# Matching Charge and Grease on an Acidic Helical Surface

## The problem posed by the site

The target is a bacterial DUF6891 domain-containing protein, and the site considered here sets a mixed chemical problem. Its helices display many aspartates and glutamates, which invite positively charged partners. Between and beside them lie leucines, a methionine and several aromatic rings, which call for greasy or flat side chains. A binder must answer both demands at once, placing each kind of side chain opposite the right neighbor.

Target sequence: MNEVNKYILDAIKVHVWGGFDTSEDIQEMIADLLEEGADEEMLRESVSIEFKKKREAEKSWPQVTDLDRLDGVFQALNANGILCLHNAGYTMSDGHEDSNEALSAYPQGEFYGYCFYHGQDLERAVSGGGLMLAYDHVNGDVPEKIEVAETIQQALEKAGFTVEWDGTTNQRINIPKFDWKHRASSI

The binder is a 67-residue miniprotein. Its second and third helices, together with the tail that follows them, supply most of the contacts.

Starting binder sequence: DDDDYDDYDDYNDDDYDDFSQSSSSGTSLWRLKRRLKRLMRNGKLSPDQRRHFLYKLYRHKRKYYFL

Modelled complex:
């Protein structure tokens, strides 16, 4: 298999297992990524094949997945002044921008911090590499940012996650053992 | 051909404002997709940059902040 087909096929798999995209969304992505050397028919047929694999795998998944537990942590943090976002942006700068846009929908002072993972983080988690969470304080300096991260770490640990963080704002919060399992909403 | 030679600048967040113009046509979307293909063909985008372009292209469609 040539490198073009491998790249696009890997992207298809990430988007199927990520659980945020419909078959139509992924077909549109394939069309956008096609270039010379791509086997369009094979790539487009792979989408339904991969969704079938995922739907079969879902039958054996735990009733409560790591993603369900993370969402519970996010809801608890949201209730306590830390706005938490799933799949915000693709890069760190996108994620900060998306978080600030989301914050603008709320009265000033309702949230003092925010937390997100972005699309590159999602790709890593789908591939079994763990899940990293970015965090920040809405107006604070380093001590205030550390307090946000400490609160997130404590909430994650209370929910049973193993958490890695060096205690500084130079490092994101890592969940090294995160089993990404996101059920598709439709069949 | 109406393409602009400042392709890098069109990759930024300002492209999303064009997507919110859903008034009469998909002309803005079509131009951005053509720009993507030109950038890919010219070797200007790494694989991650291609996915990043797609994120910006479809941002208005896929805001999954809350489950």
């Amino acid at each position: 298999m040539n490198e073009v087909n491998k790249y696009i096929l890997d992207a298809i798999k990430v988007h199927v297992w990520g659980g945020f995209d419909t078959s139509e969304d992924i077909q549109e992505m394939i069309a956008d990524l096609l270039e010379e050397g791509a086997d369009e028919e094979m790539l487009r047929e792979s989408v339904s094949i991969e969704f079938k694999k995922k739907r079969e795998a879902e039958k054996s998944w735990p009733q409560v997945t790591d993603l369900d537990r993370l969402d519970g942590v996010f809801q608890a943090l949201n209730a306590n002044g830390i706005l938490c976002l799933h799949n915000a942006g693709y890069t760190m700068s996108d994620g900060h921008e998306d978080s600030n846009e989301a914050l603008s929908a709320y009265p000033q002072g309702e949230f003092y911090g925010y937390c997100f993972y972005h699309g590159q983080d999602l790709e890593r988690a789908v591939s079994g590499g763990g899940l990293m969470l970015a965090y920040d304080h809405v107006n604070g300096d380093v001590p205030e940012k550390i307090e946000v991260a400490e609160t997130i770490q404590q909430a994650l640990e209370k929910a049973g996650f193993t958490v890695e963080w060096d205690g500084t704002t130079n490092q994101r919060i890592n969940i090294p053992k995160f089993d990404w399992k996101h059920r598709a909403s439709s069949i | 051909d109406d393409d602009d030679y400042d392709d890098y600048d069109d990759y930024n967040d300002d492209d999303y404002d064009d997507f919110s113009q859903s008034s009469s046509s998909g002309t803005s979307l079509w131009r951005l997709k053509r720009r993507l293909k030109r950038l890919m063909r010219n070797g200007k985008l790494s694989p991650d940059q291609r996915r990043h372009f797609l994120y910006k292209l479809y941002r208005h469609k896929r805001k999954y902040y809350f489950l």

In the starting model, the binder's K33, R50, R59 and K61 paired with acids on the target, while its L36, M40 and L54 lay against the target's D32 and L33. Every structure and every change in binding described here was computed, not measured. Each mutant was compared with the current lead, which at the outset was the starting design.

## K33->R with D48->S

Once K33->R and D48->S were made, the predicted interaction with the target was strengthened, and this mutant became the current lead. On the binder's second helix, K33 had formed salt bridges with the target's E28 and D32. R33 kept both and also packed against D32. At the start of the third helix, D48 had sat close to the target's E123, a like charge; S48 merely grazed Y90. The binder's Y58 gained hydrogen bonds to the backbone of E28 and M29. Arginine's larger charged group may have helped by covering more of D32, but the two swaps were not separated.

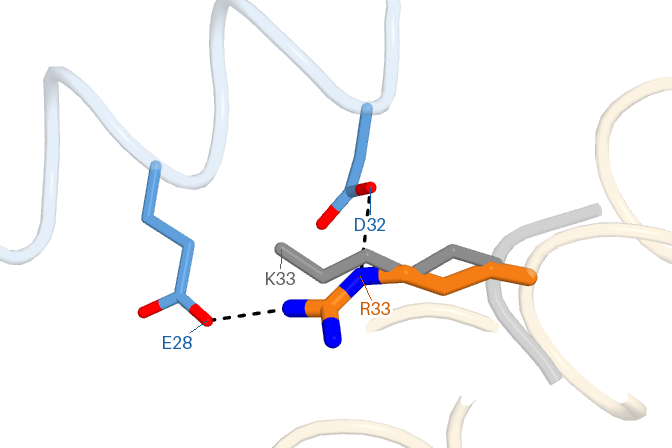
Close-up of K33->R near the target's E28 and D32, with the old side chain gray, the new one orange and the target's residues blue. Only one of the repeated predictions is pictured each time, with dashes for its possible hydrogen bonds; only those that persist from model to model count as bonds in the text.

## R50->Y with H52->F

Our calculations indicated that R50->Y and H52->F strongly disfavored complex formation with the target, so the lead was unchanged. Both residues lie on the binder's third helix. R50 had formed a salt bridge with the target's E35, while H52 had packed on Y90, T91 and D94 and hydrogen-bonded to D94. The model found no dependable placement for either replacement. A likely reason is that neither new side chain carries a positive charge to offer E35 or D94.

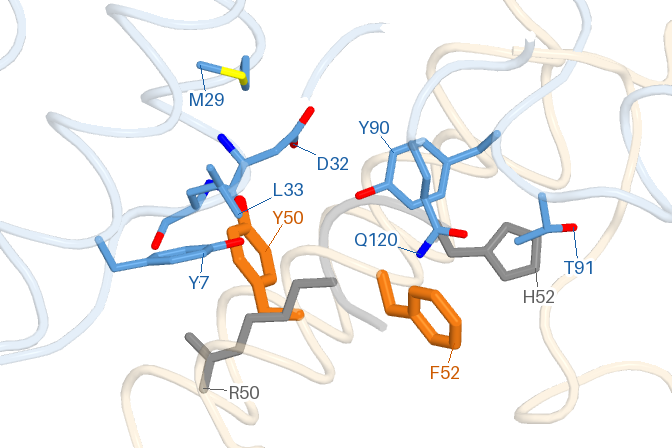
Close-up of H52->F and R50->Y, laid onto the earlier design's pose, with the target's Y7, M29, D32, L33, Y90, T91 and Q120.

## Y58->N with K63->N

Predicted binding to the target under Y58->N and K63->N was badly impaired, and the current lead stood. Y58, late in the binder's third helix, had packed on the target's E28 and M29, hydrogen-bonded to their backbone, and hydrogen-bonded to D32 as well. K63, in the tail, had made only glancing contact with F20, D21, D25 and N87. Neither asparagine was placed with confidence. Y58 had more to lose, and asparagine has no aromatic ring with which to replace its packing, though the pair leaves the blame unassigned.

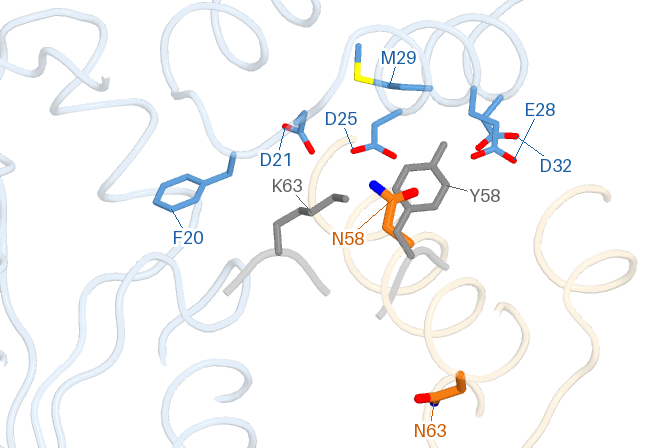
Close-up of Y58->N and K63->N with the target's F20, D21, D25, E28, M29 and D32.

## L36->K with M40->F

There was reason to expect, from the models, that L36->K and M40->F made binding to the target much weaker; the lead was kept. These neighbors on the binder's second helix had formed a greasy strip, with L36 against the target's D32 and M40 against L33 and E35. In the mutant, neither position could be modelled reliably. Lysine might have been expected to suit D32, so charge alone does not explain the result. Perhaps the strip tolerates neither a charged group nor a bulky ring, but the swaps were tested only together.

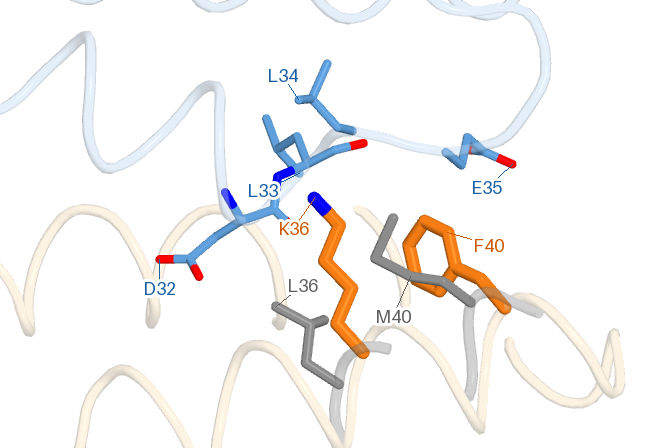
Close-up of M40->F and L36->K, laid onto the earlier design's pose, with the target's D32, L33, L34 and E35.

## R51->I with Y58->F

Once R51->I and Y58->F were made, the predicted interaction with the target was severely undermined, and the mutant was set aside. R51, on the binder's third helix, had formed a salt bridge with the target's E123 and both packed on and hydrogen-bonded to Y90. I51 gave up the polar contacts but packed on L33 and Y90. F58 lost the hydrogen bonds of Y58 and only brushed E28 and D32. Elsewhere, the binder's R33 lost its salt bridge with E28. Phenylalanine keeps tyrosine's ring but lacks its hydroxyl, which probably explains the missing hydrogen bonds; how much each swap cost remains open.

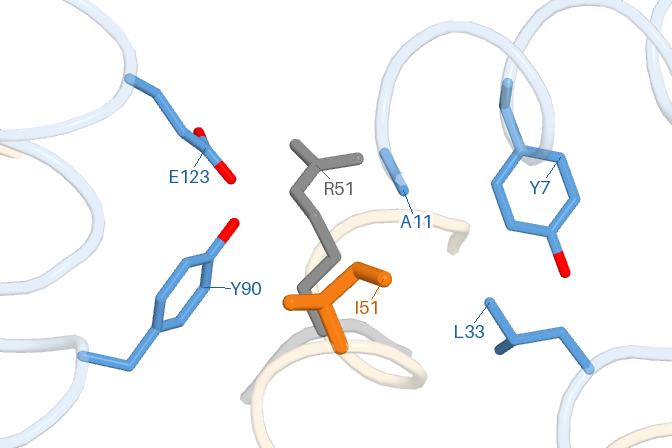
Close-up of R51->I with the target's Y7, A11, L33, Y90 and E123.

## S48->E with R51->L

Our calculations indicated that S48->E and R51->L favored complex formation with the target, and this mutant replaced the current lead. S48 had barely met the target's Y90, whereas E48 hydrogen-bonded to Q120. R51 gave up its salt bridge with E123 and its hydrogen bond to Y90, yet L51 still packed on Y90. The binder's R50 also gained a hydrogen bond to Y7. A plausible reading is that a greasy side chain suits the ring of Y90 well enough to make up for the lost salt bridge, with E48 perhaps contributing through Q120. The individual shares are unknown.

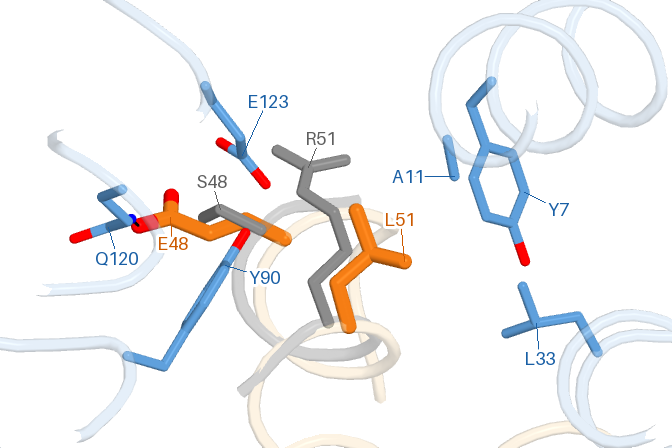
Close-up of R51->L and S48->E with the target's Y7, A11, L33, Y90, Q120 and E123.

## Q21->R with H52->R

Predicted binding to the target under Q21->R and H52->R was greatly impaired, so the lead stayed in place. Q21, on the binder's first helix, had no steady contact with the target. H52 still packed on Y90, T91 and D94 and hydrogen-bonded to D94. Neither arginine settled into a trustworthy position. Arginine's charge should suit D94, so its greater size is a possible objection at position 52, but the contacts do not settle the matter.

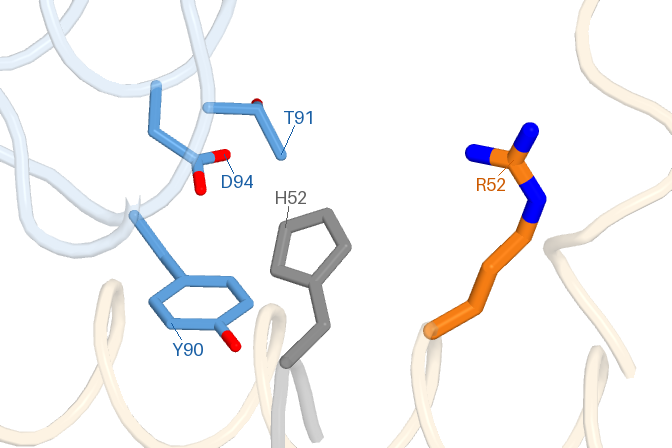
Close-up of H52->R, laid onto the earlier design's pose, with the target's Y90, T91 and D94.

## Y58->N with Y64->N

There was reason to expect, again from modelling, that Y58->N and Y64->N made binding to the target much weaker, and the lead did not change. Y58 had held the target's E28, M29 and D32 through packing and hydrogen bonds; N58 kept no steady contact. Y64, in the binder's tail, had none before or after. The losses spread to the binder's K61, which no longer paired with D25, and to its L67, which left the target's L67 and D71. The smaller, ringless side chain at position 58 is the likelier cause, since Y64 had no contact to lose.

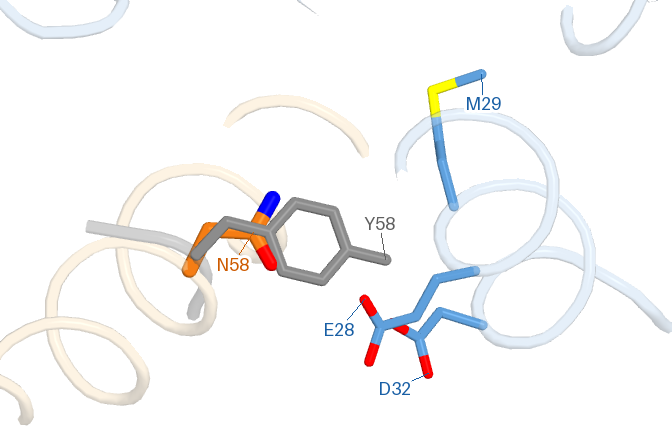
Close-up of Y58->N with the target's E28, M29 and D32.

## H52->R with R59->Q

Once H52->R and R59->Q were made, the predicted interaction with the target was drastically undermined, and neither swap was carried forward. H52 had occupied its usual place against Y90, T91 and D94. One helical stretch further on, the binder's R59 had formed salt bridges with the target's D98 and E101. Neither new side chain could be located with confidence. Glutamine is uncharged and cannot form those salt bridges, which may account for part of the loss.

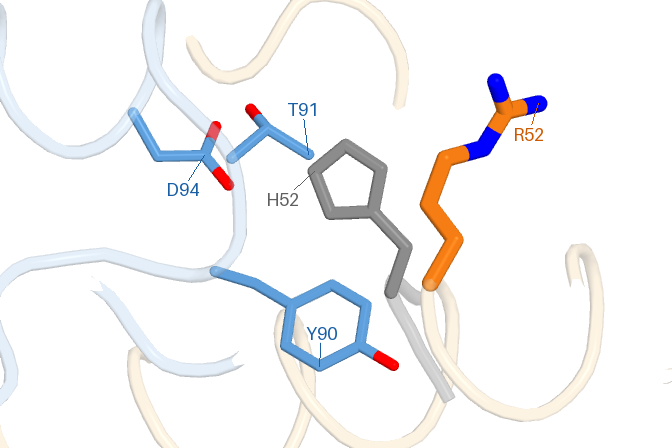
Close-up of H52->R, laid onto the earlier design's pose, with the target's Y90, T91 and D94.

## H52->R with Y55->W

Our calculations indicated that H52->R and Y55->W heavily disfavored complex formation with the target, leaving the lead as it was. On the binder's third helix, H52 had met Y90, T91 and D94, and Y55 had packed on G89 and Y90. The replacements had no reliable modelled position. Both are larger than the residues they replaced, so crowding around Y90 is a reasonable suspicion, though not one the contacts can confirm.

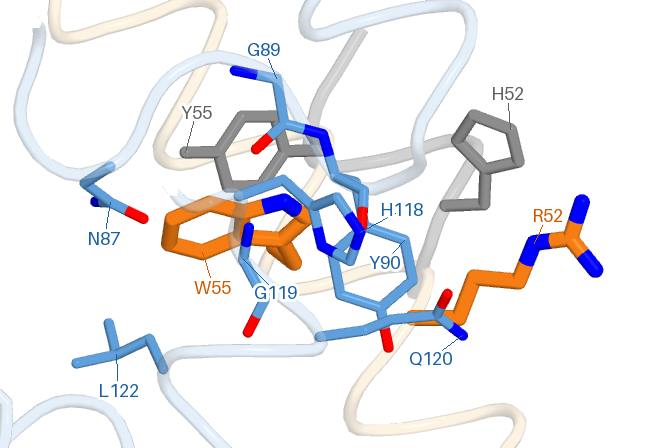
Close-up of Y55->W and H52->R, laid onto the earlier design's pose, with the target's N87, G89, Y90, H118, G119, Q120 and L122.

## Y55->H with L67->Q

Predicted binding to the target under Y55->H and L67->Q was severely impaired, and the current lead was retained. Y55 had packed on the target's G89 and Y90. L67, the binder's last residue, had nestled among F20, L67, D71 and H86 of the target. Neither swap gave a dependable pose. Glutamine is polar where leucine was greasy, a poor exchange beside F20 and L67, but the histidine may have done equal harm.

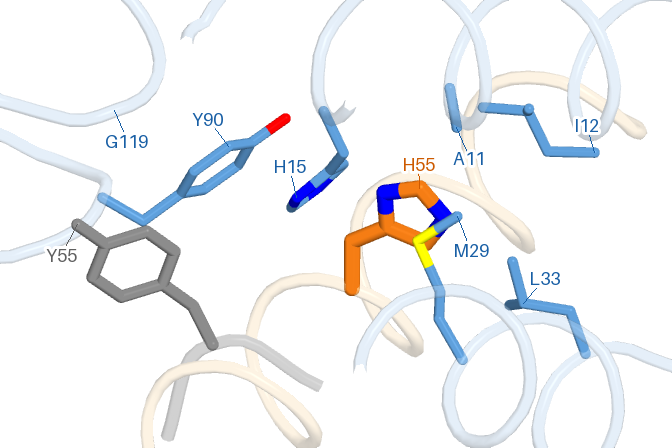
Close-up of Y55->H, laid onto the earlier design's pose, with the target's A11, I12, H15, M29, L33, Y90 and G119.

## P47->E with K56->I

There was reason to expect, on the computed evidence, that P47->E and K56->I made binding to the target far weaker, and the lead held. P47, at the start of the binder's third helix, had packed on the target's Y7, while K56 had formed a salt bridge with D94. Neither replacement was modelled with confidence. Isoleucine cannot pair with D94, and this loss of charge is one probable contributor.

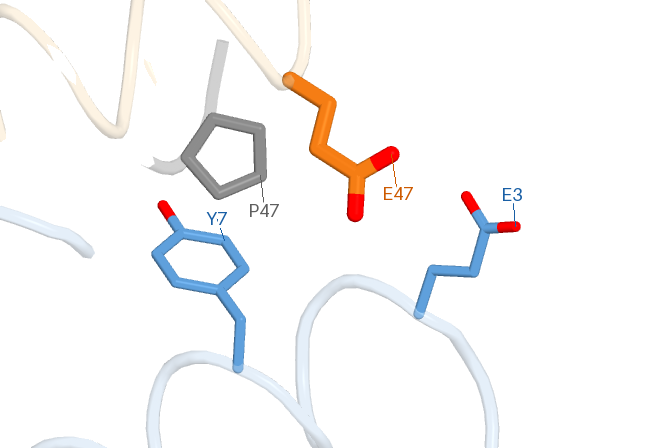
Close-up of P47->E, laid onto the earlier design's pose, with the target's E3 and Y7.

## K37->G with L51->V

Once K37->G and L51->V were made, the predicted interaction with the target was profoundly undermined, so the lead carried on unaltered. K37, on the binder's second helix, had packed on D32 and used its side chain to hydrogen-bond to the backbone of the target's A31, D32 and L34. L51 had packed on Y90. The mutant's pose was uncertain at both positions. Glycine has no side chain with which to replace lysine's contacts, probably a serious loss, although the shorter valine was not tested alone.

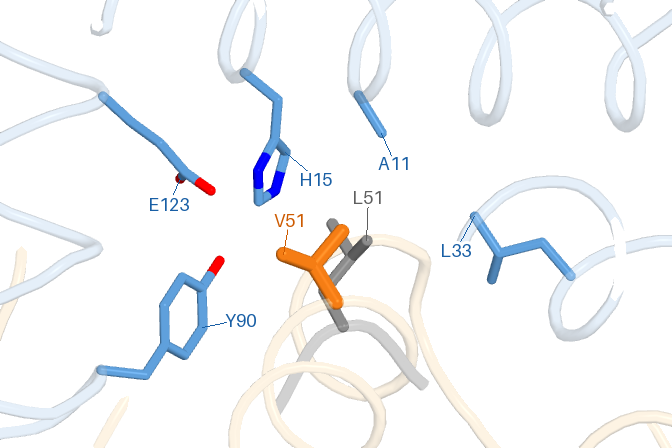
Close-up of L51->V with the target's A11, H15, L33, Y90 and E123.

## Y58->Q with R62->K

Our calculations indicated that Y58->Q and R62->K markedly disfavored complex formation with the target, and the lead remained. Y58 exchanged its packing and hydrogen bonds at E28, M29 and D32 for a faint touch on H15 and D21. R62, in the binder's tail, had only skimmed N87, and K62 made no steady contact. The binder's K63 gained a salt bridge with D98, evidently not enough to compensate. Glutamine is polar but has no ring, which fits the lost packing.

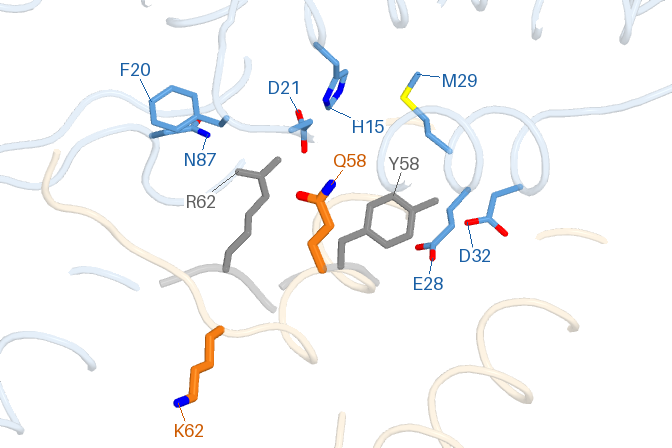
Close-up of Y58->Q and R62->K with the target's H15, F20, D21, E28, M29, D32 and N87.

## K61->N with Y64->H

Predicted binding to the target under K61->N and Y64->H was gravely impaired, and the lead was left alone. K61, near the end of the binder's third helix, had formed salt bridges with D25 and E28. Y64 had made no steady contact. The new residues could not be placed reliably. Asparagine carries no charge to offer the two acids, which makes K61 the more likely source of the loss.

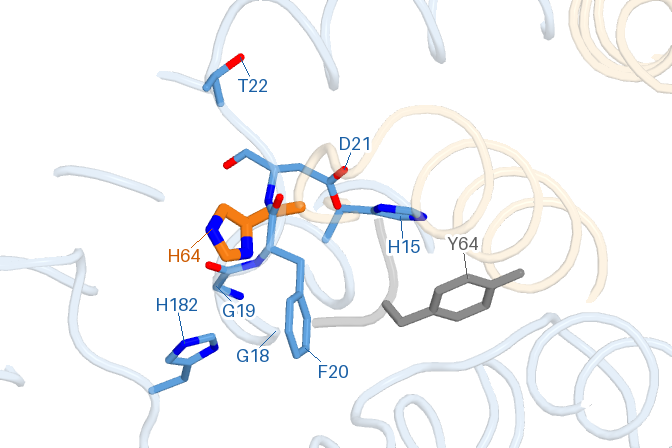
Close-up of Y64->H, laid onto the earlier design's pose, with the target's H15, G18, G19, F20, D21, T22 and H182.

## M40->N with Y65->L

There was reason to expect, by prediction, that M40->N and Y65->L made binding to the target much weaker; the lead survived the comparison. M40 had packed on the target's L33. Y65, in the binder's tail, had packed on N87 and shared a backbone-to-backbone hydrogen bond with H86. Neither new side chain had a confident position. Asparagine is a polar partner for greasy L33, a plausible source of trouble, while the contacts do not show what leucine cost at position 65.

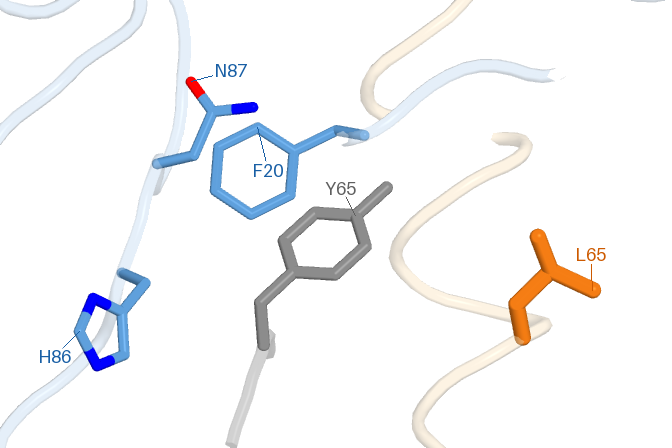
Close-up of Y65->L, laid onto the earlier design's pose, with the target's F20, H86 and N87.

## R33->K with R50->I

Once R33->K and R50->I were made, the predicted interaction with the target was deeply undermined, and the lead was not replaced. R33 had paired with E28 and D32, and R50 had formed a salt bridge with E35 and a hydrogen bond to Y7. Neither replacement was confidently placed. Lysine at position 33 had made the same salt bridges in the starting design, so the uncharged isoleucine facing E35 is the stronger suspect.

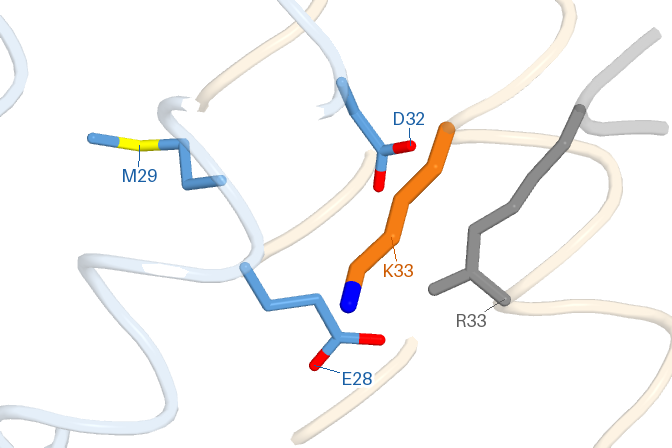
Close-up of R33->K, laid onto the earlier design's pose, with the target's E28, M29 and D32.

## The best design

The overall best was the mutant that introduced E48 and L51 on top of R33. It differs from the starting design at those three positions and was predicted to bind better.

Final binder sequence: DDDDYDDYDDYNDDDYDDFSQSSSSGTSLWRLRRRLKRLMRNGKLSPEQRLHFLYKLYRHKRKYYFL

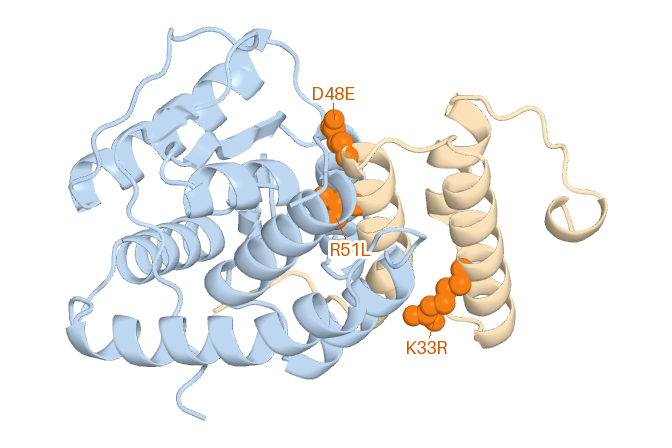
The whole final complex, with the target pale blue, the binder pale orange and the side chains that differ from the start shown as orange spheres.

## What this target wants from a binder

The predictions favor a binder that meets the target's acids with well-placed positive charges. R33 and K37 serve the region around E28 and D32, R50 faces E35, K56 faces D94, R59 faces D98 and E101, and K61 faces D25 and E28. Uncharged replacements at 37, 50, 56, 59 and 61 all appeared in much weaker mutants, though always with a second swap. Position 33 accepted lysine in the starting design, and arginine belonged to a better one.

Position 58 gives the most consistent lesson. Asparagine, glutamine and phenylalanine all accompanied large predicted losses, which suggests that tyrosine's ring and hydroxyl both matter. H52 also looks hard to replace, since phenylalanine and arginine both fared badly there, even when arginine's partner swap was at a residue without steady contact. Y55 is best kept too, with less certainty.

Greasy side chains suit the strip formed by L36 and M40, the tail's L67, and position 51 beside Y90. There, leucine was part of an improvement despite the loss of a salt bridge. At position 48, serine and then glutamate each came with a gain, so a polar residue able to reach Q120 seems worth keeping.

What the predictions advise against is removing positive charge opposite the acids, placing polar groups against L33 or around F20, and trimming Y58. They also caution against assuming that added positive charge always helps: lysine at 36 and arginine at 52 both appeared in much weaker mutants. Because every mutant combined two swaps, these remain inferences to be tested one change at a time.